# A minibinder on the helical surface of a DUF1642 protein

The binder covered a largely helical surface of a DUF1642 domain-containing protein from Cohnella zeiphila: a hydrophobic patch with acidic side chains along one edge and lysines along another. The design was a helical minibinder of 70 residues.

Target sequence: MEKVKLPREVAEAMDKVKKHANPDILYDIEYMQTVCENNRWDAPKLQPIYDWYRQNKKEYLTALVNGYEVEQTMEDMLKKFFEENVNDQSQRSRGVCIGIIKTLDILGKFIEGVNVEWDAKNT

Starting binder: MTRPERIRQTPAYPAFRRTLAEVLASFGYSRAEQIATVRELLRQATEPGEAGEMIREGLKAQLARLEARA

A model of the two together, with the target as the first chain:
Amino acid sequence: MEKVKLPREVAEAMDKVKKHANPDILYDIEYMQTVCENNRWDAPKLQPIYDWYRQNKKEYLTALVNGYEVEQTMEDMLKKFFEENVNDQSQRSRGVCIGIIKTLDILGKFIEGVNVEWDAKNT
Amino acid sequence: MTRPERIRQTPAYPAFRRTLAEVLASFGYSRAEQIATVRELLRQATEPGEAGEMIREGLKAQLARLEARA
Repeated sequence: MEKVKLPREVAEAMDKVKKHANPDILYDIEYMQTVCENNRWDAPKLQPIYDWYRQNKKEYLTALVNGYEVEQTMEDMLKKFFEENVNDQSQRSRGVCIGIIKTLDILGKFIEGVNVEWDAKNT
Repeated sequence: MTRPERIRQTPAYPAFRRTLAEVLASFGYSRAEQIATVRELLRQATEPGEAGEMIREGLKAQLARLEARA
């Protein structure tokens, strides 16, 4: 069975609990329910996890047992493709990056690091 | 105290046990389906370290409980 793919917000919330709080919380649905349903001070940290669990109980259990990956969005794939080409000085790679930016501008979409606030990673 | 006994003394163990039982019950699965689900999860549960051991101990305990009720 392949690893569960979690929405980015959920995976990030779970990673933050593991890294910056108590990983044991992830096994304790009753605790997370109490925190979130009583609007305790730490509810915003657990809310994405608890909300997703309520709709995806089997997947959450599987994620605890077998681990998880972040579900990639179309934006994630476009950003990755841009990044694969941004440091290549070939005419083809420059054309790919320009094409991605122009297409996003036409569609009225914005991806940080692509067509909004391109940072210093173009070396 | 044996290593399995130490693992069962961690706070995560009873929480995992409750969550596991609650999730299995929420599906309306027959006992046979719950047994099959737990066996499959146990086959996938290969995480090393104390967290992985806690998961496997919880799965084994749930499996034993389900099989004993036969």

The target's Y27, I29, L61 and V65 formed the middle of the patch, flanked by D24, D28 and E30, by Y53, K57 and K58, and by M1, T62 and N66. Binder helix 2 ran across it, supported by helices 3 and 4. Every structure here was computed, and every effect came from comparing predicted interfaces rather than from measurement. Each candidate carried swaps in the working design, the best binder up to that point.

## 1. F16Y/E22L

In binder helix 2, F16 packed on the target's Y27 and V65, while E22 grazed target Y53. The candidate was predicted to be a far weaker binder than the working design, and had no reliable pose. Burying a hydroxyl at position 16 may have been costly, though E22L could also have contributed.

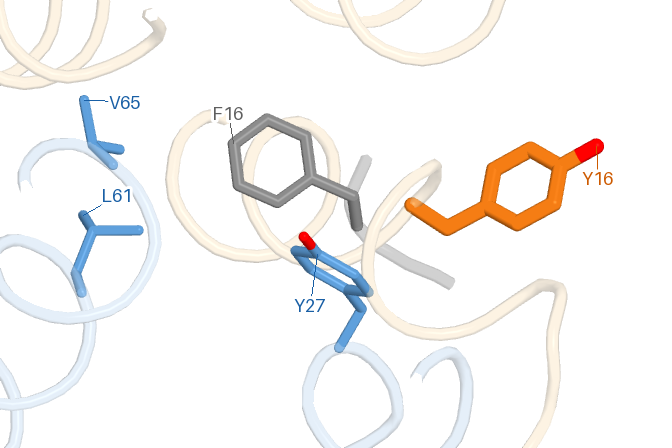
F16Y laid onto the earlier pose near target Y27, L61 and V65, with the old side chain gray, the new one orange and target residues blue. Dashes in these pictures mark polar contacts in a single prediction; the text counts only contacts that most of the models share.

## 2. T19N/L20Q/A45D

Binder T19 hydrogen-bonded to the backbone of target Y27 and I29 and packed on I29. Binder L20 lay on target L61, and A45, in a loop, brushed target V65. In the modelled complex, this candidate bound far less favorably and could not be placed with confidence. All three swaps put more polar groups beside hydrophobic surface, plausibly losing water without gaining partners.

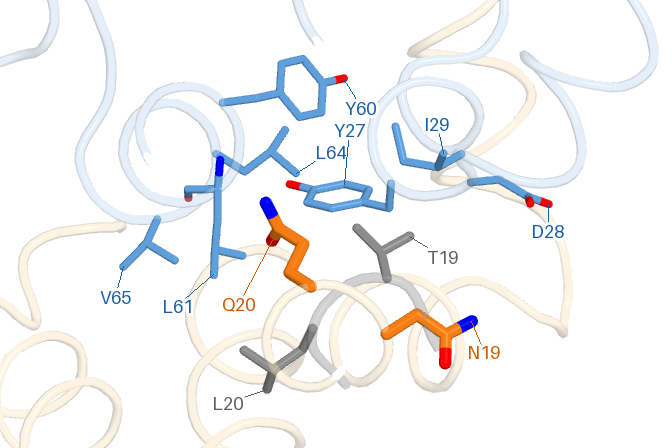
T19N/L20Q laid onto the earlier pose around target Y27, I29, L61 and V65.

## 3. F27Y/I55R

Binder F27 rested against the target's K57 and K58, and I55, in helix 4, against the target's Y27 and V65. The computed verdict was strongly destabilizing for binding, with no dependable pose. I suspect the charge brought into the hydrophobic patch at position 55, but the swaps were not separated.

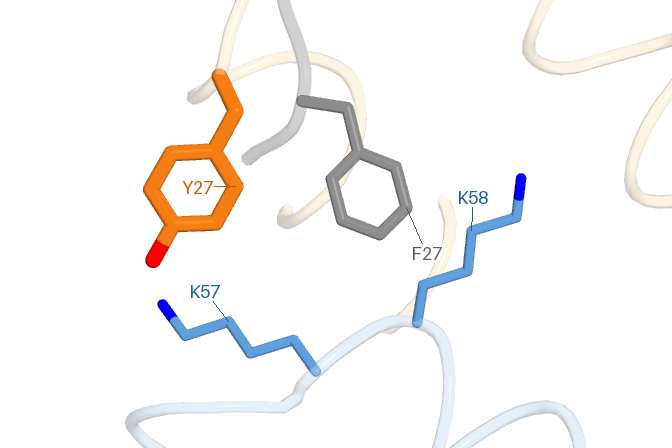
F27Y laid onto the earlier pose beside target K57 and K58.

## 4. R18T/Q44W

Binder R18 formed salt bridges with target D28 and E30, while Q44, in helix 3, packed on target M1 and N66. Predicted affinity was much lower than the working design's, and the pose became uncertain. Threonine could not have kept those salt bridges, and tryptophan may have crowded the opposite edge.

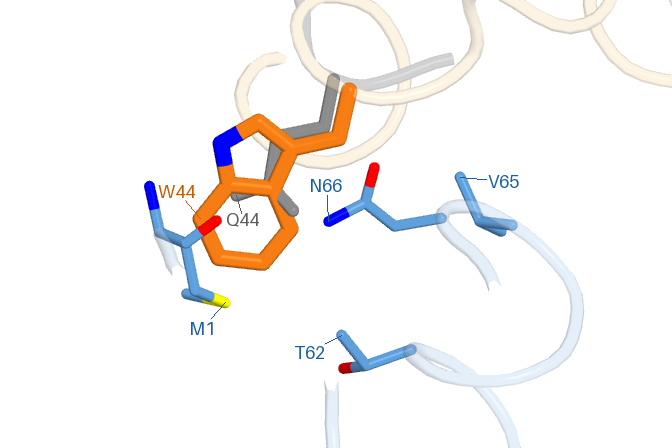
Q44W laid onto the earlier pose near target M1, T62, V65 and N66.

## 5. P14F/T46S

Neither binder P14, in helix 2, nor T46, in the loop after helix 3, touched the target steadily. Predicted affinity went up, and this became the working design. Binder F14 still made no steady contact, but S46 formed a backbone-to-backbone hydrogen bond with target V65 and bonded to both the backbone and side chain of N66. The smaller serine may have let the loop approach, although removing a helical proline could have helped too.

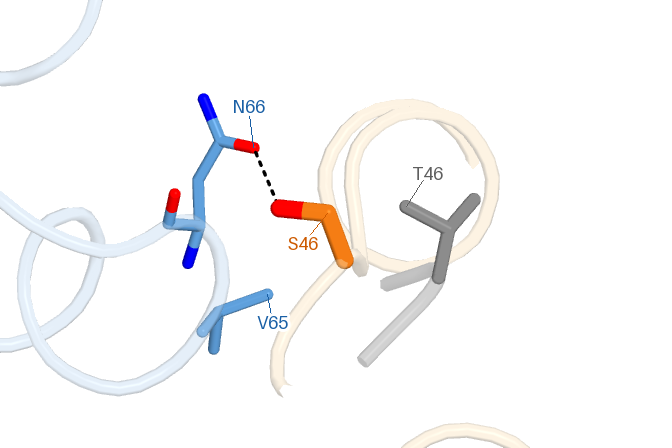
T46S with target V65 and N66.

## 6. A12R

Binder A12, in helix 2, packed on target D24. The prediction showed a steep decline from the working design, leaving no trustworthy pose. Arginine beside an aspartate looked chemically reasonable, and the contacts did not explain the result.

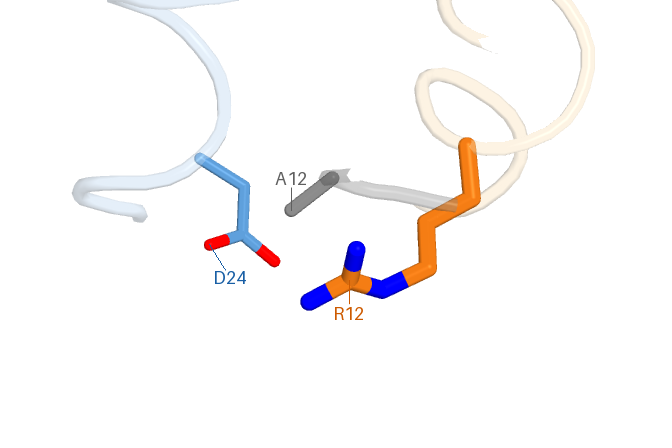
A12R laid onto the earlier pose beside target D24.

## 7. F27E/A51V

Binder F27 now packed on target K58, and A51, in helix 4, just reached the target's Y27. The candidate was predicted to bind about as well as the working design and was not adopted. Binder E27 still packed on target K58 and V51 pressed on target Y27, but binder S46 lost its bonds to the backbone of target V65 and N66. Gains and losses may have cancelled.

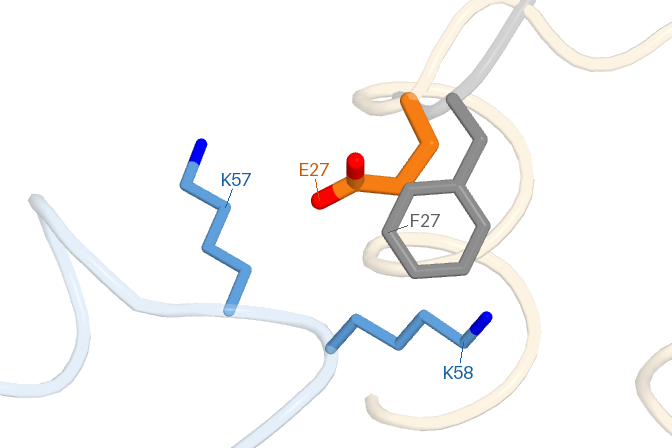
F27E with target K57 and K58.

## 8. E40Q

Binder E40, in helix 3, had no steady target contact. The modelled candidate bound about as favorably as the working design, which stayed in place. Glutamine made no steady contact either, so this charge apparently mattered little.

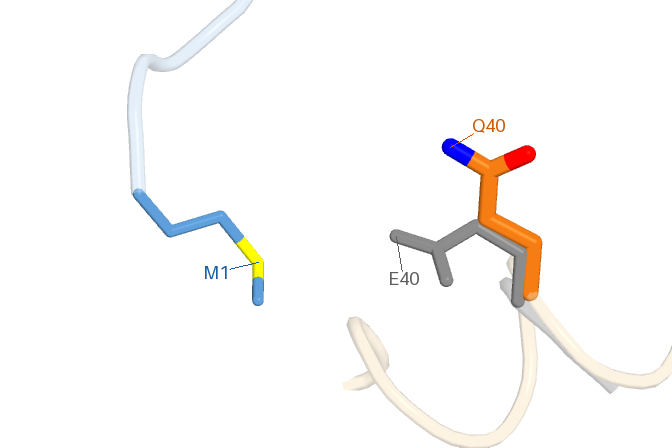
E40Q with target M1.

## 9. T19V/S26D

Binder T19 hydrogen-bonded to the backbone of target Y27 and packed on I29, while binder S26 skimmed target K57. The pair was computed to destabilize binding severely, and no convincing pose emerged. Valine has threonine's shape without its hydroxyl, so the lost hydrogen bond was a likely cause, though S26D could not be excluded.

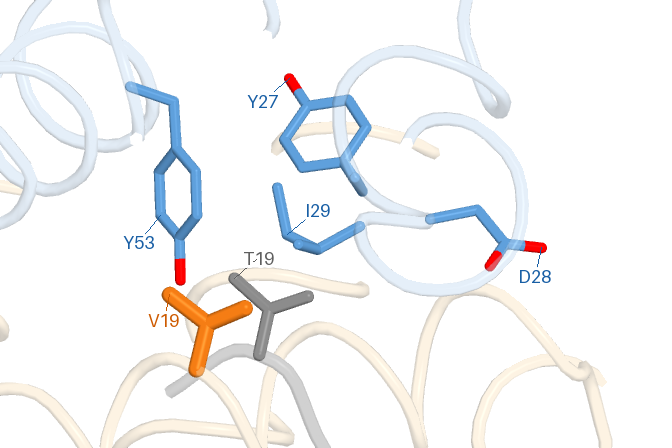
T19V laid onto the earlier pose among target Y27, D28, I29 and Y53.

## 10. A51V

This candidate changed only binder A51, which lightly touched the target's Y27. Its affinity was predicted to be far lower than the working design's. Valine did pack on the tyrosine, so added contact was not enough; its branched side chain may have strained the helix or the fit. In hindsight, F27E had probably offset this cost in candidate 7.

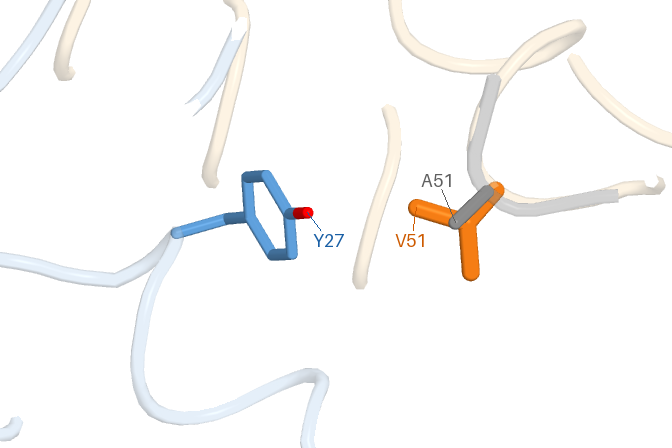
A51V with target Y27.

## 11. F27Q

Binder F27, in helix 2, lay against target K58. With this swap, predicted affinity rose, and the candidate became the working design. Glutamine only grazed target K57 and K58, so extra packing was not the explanation. A polar side chain probably suited this charged edge better than an aromatic ring, consistent with the apparent benefit of glutamate there.

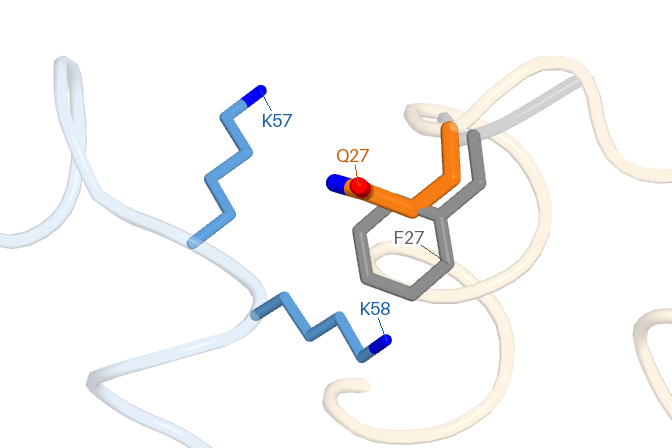
F27Q with target K57 and K58.

## 12. R17W/A51V

Binder R17, in helix 2, made no steady target contact, and A51 sat at the edge of target Y27. The prediction marked a sharp decline from the working design, without a credible pose. A51V had already been costly alone, so little could be concluded about the tryptophan.

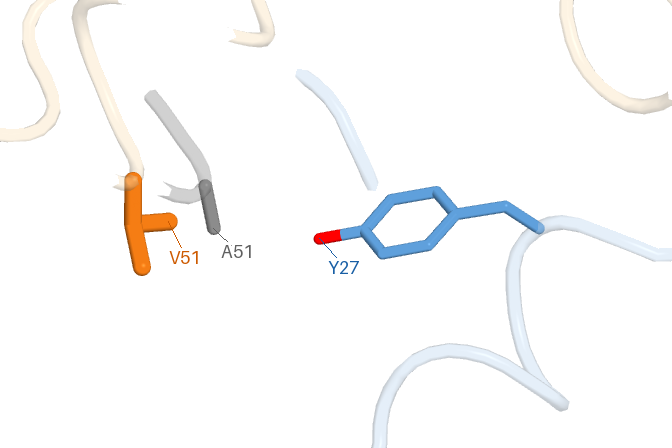
A51V laid onto the earlier pose beside target Y27.

## 13. E22R/V23Q

Binder E22 brushed target Y53 and K57, while V23 nestled against target Y53, K57 and L61. This was predicted to be a much weaker binder, with no settled pose. Glutamine may have spoiled a compact hydrophobic contact, and arginine brought positive charge toward a lysine; either could have hurt.

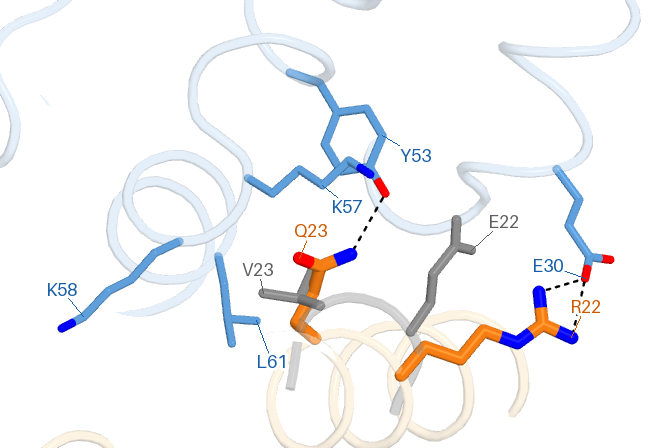
E22R/V23Q with target E30, Y53, K57, K58 and L61.

## 14. A12R/Q34R/L41W

Binder A12 packed on target D24. In helix 3, Q34 had no steady target contact, and L41 covered target L61, T62 and V65. The modelled candidate bound more favorably and became the working design.

Binder R12 formed a salt bridge with target D24 and packed on D24 and Y27. Binder W41 kept leucine's contacts and added a hydrogen bond to target T62, presumably through its ring NH. Binder R34 made no steady contact, and F16 lost its packing on target V65. Since A12R alone had fared badly, its effect seemed to depend on the other swaps, possibly including the earlier F27Q. No single swap could take the credit.

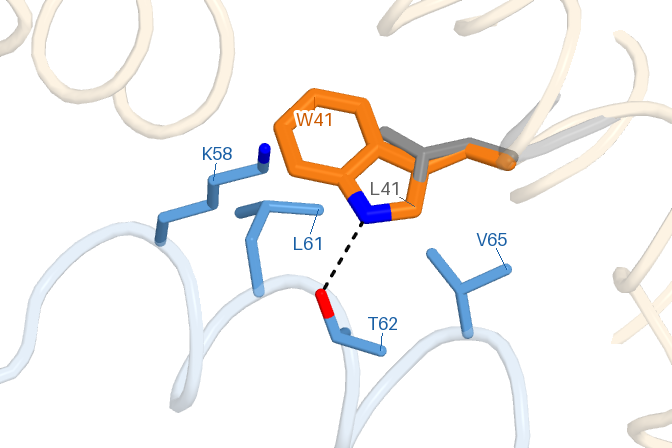
L41W with target K58, L61, T62 and V65.

## 15. A15L/A45Y/I55R

Binder A15 packed on target D28, A45 lightly touched target V65, and I55 lay on target Y27 and V65. The computed effect on binding was heavily destabilizing, and the pose was unresolved. Both candidates carrying I55R had now lost their pose, consistent with a poorly tolerated charge, although enlarging two alanines could also have caused crowding.

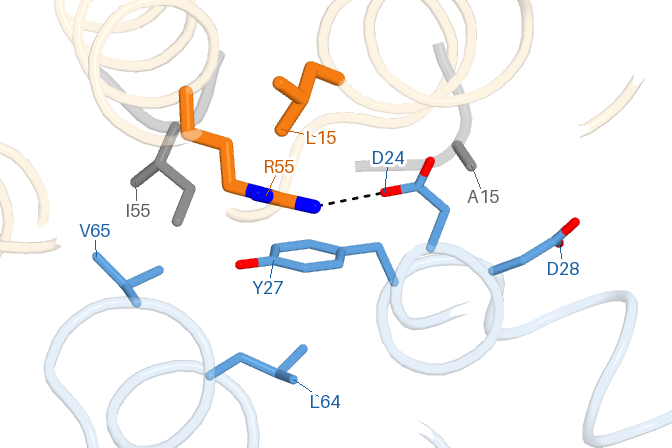
A15L/I55R laid onto the earlier pose near target D24, Y27, D28, L64 and V65.

## 16. M54F

Binder M54, in helix 4, packed on the target's Y27. Predicted affinity came out far below the working design's. Phenylalanine made no steady target contact, and although binder Q27 gained packing on target K58, the loss spread. Binder T19 gave up its bond to the backbone of target I29, and S46 its bonds to the backbone of target V65 and the side chain of N66. The rigid ring probably could not fit where flexible methionine had, shifting the binder.

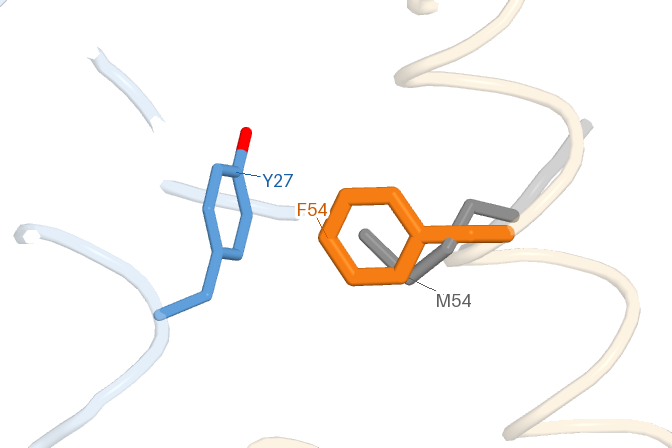
M54F with target Y27.

## What this target asks of a binder

The best design was candidate 14, carrying A12R/P14F/F27Q/Q34R/L41W/T46S. It was predicted to bind far better than the start, with a confidently modelled interface.

Final binder: MTRPERIRQTPRYFAFRRTLAEVLASQGYSRAERIATVREWLRQASEPGEAGEMIREGLKAQLARLEARA

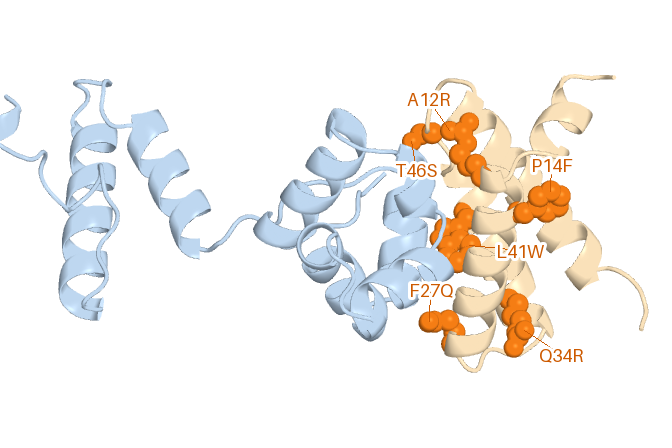
The final complex, with the target pale blue, the binder pale orange and side chains that differ from the start as orange spheres.

The predictions favored hydrophobic cover over the target's Y27, L61 and V65, supplied by binder F16, L20, V23, W41, M54, I55 and L59. Hydrogen bonds held this cover in place: binder T19 to the backbone of target Y27 and I29, W41 to target T62, and S46 to target V65 and N66.

At the edges, they favored binder R18 facing target D28 and E30, and R12 facing target D24, the latter only in combination with other swaps. Beside the target's lysines, glutamine was preferred to phenylalanine at binder position 27, and binder Y29 hydrogen-bonded to target K58.

The clearest things to avoid in the binder were a branched valine in place of A51 and a rigid ring in place of M54, both next to target Y27. Less certainly, because those swaps came in groups, the predictions also disfavored replacing T19 or R18 and putting polar or charged side chains at binder positions 16, 20, 23 and 55.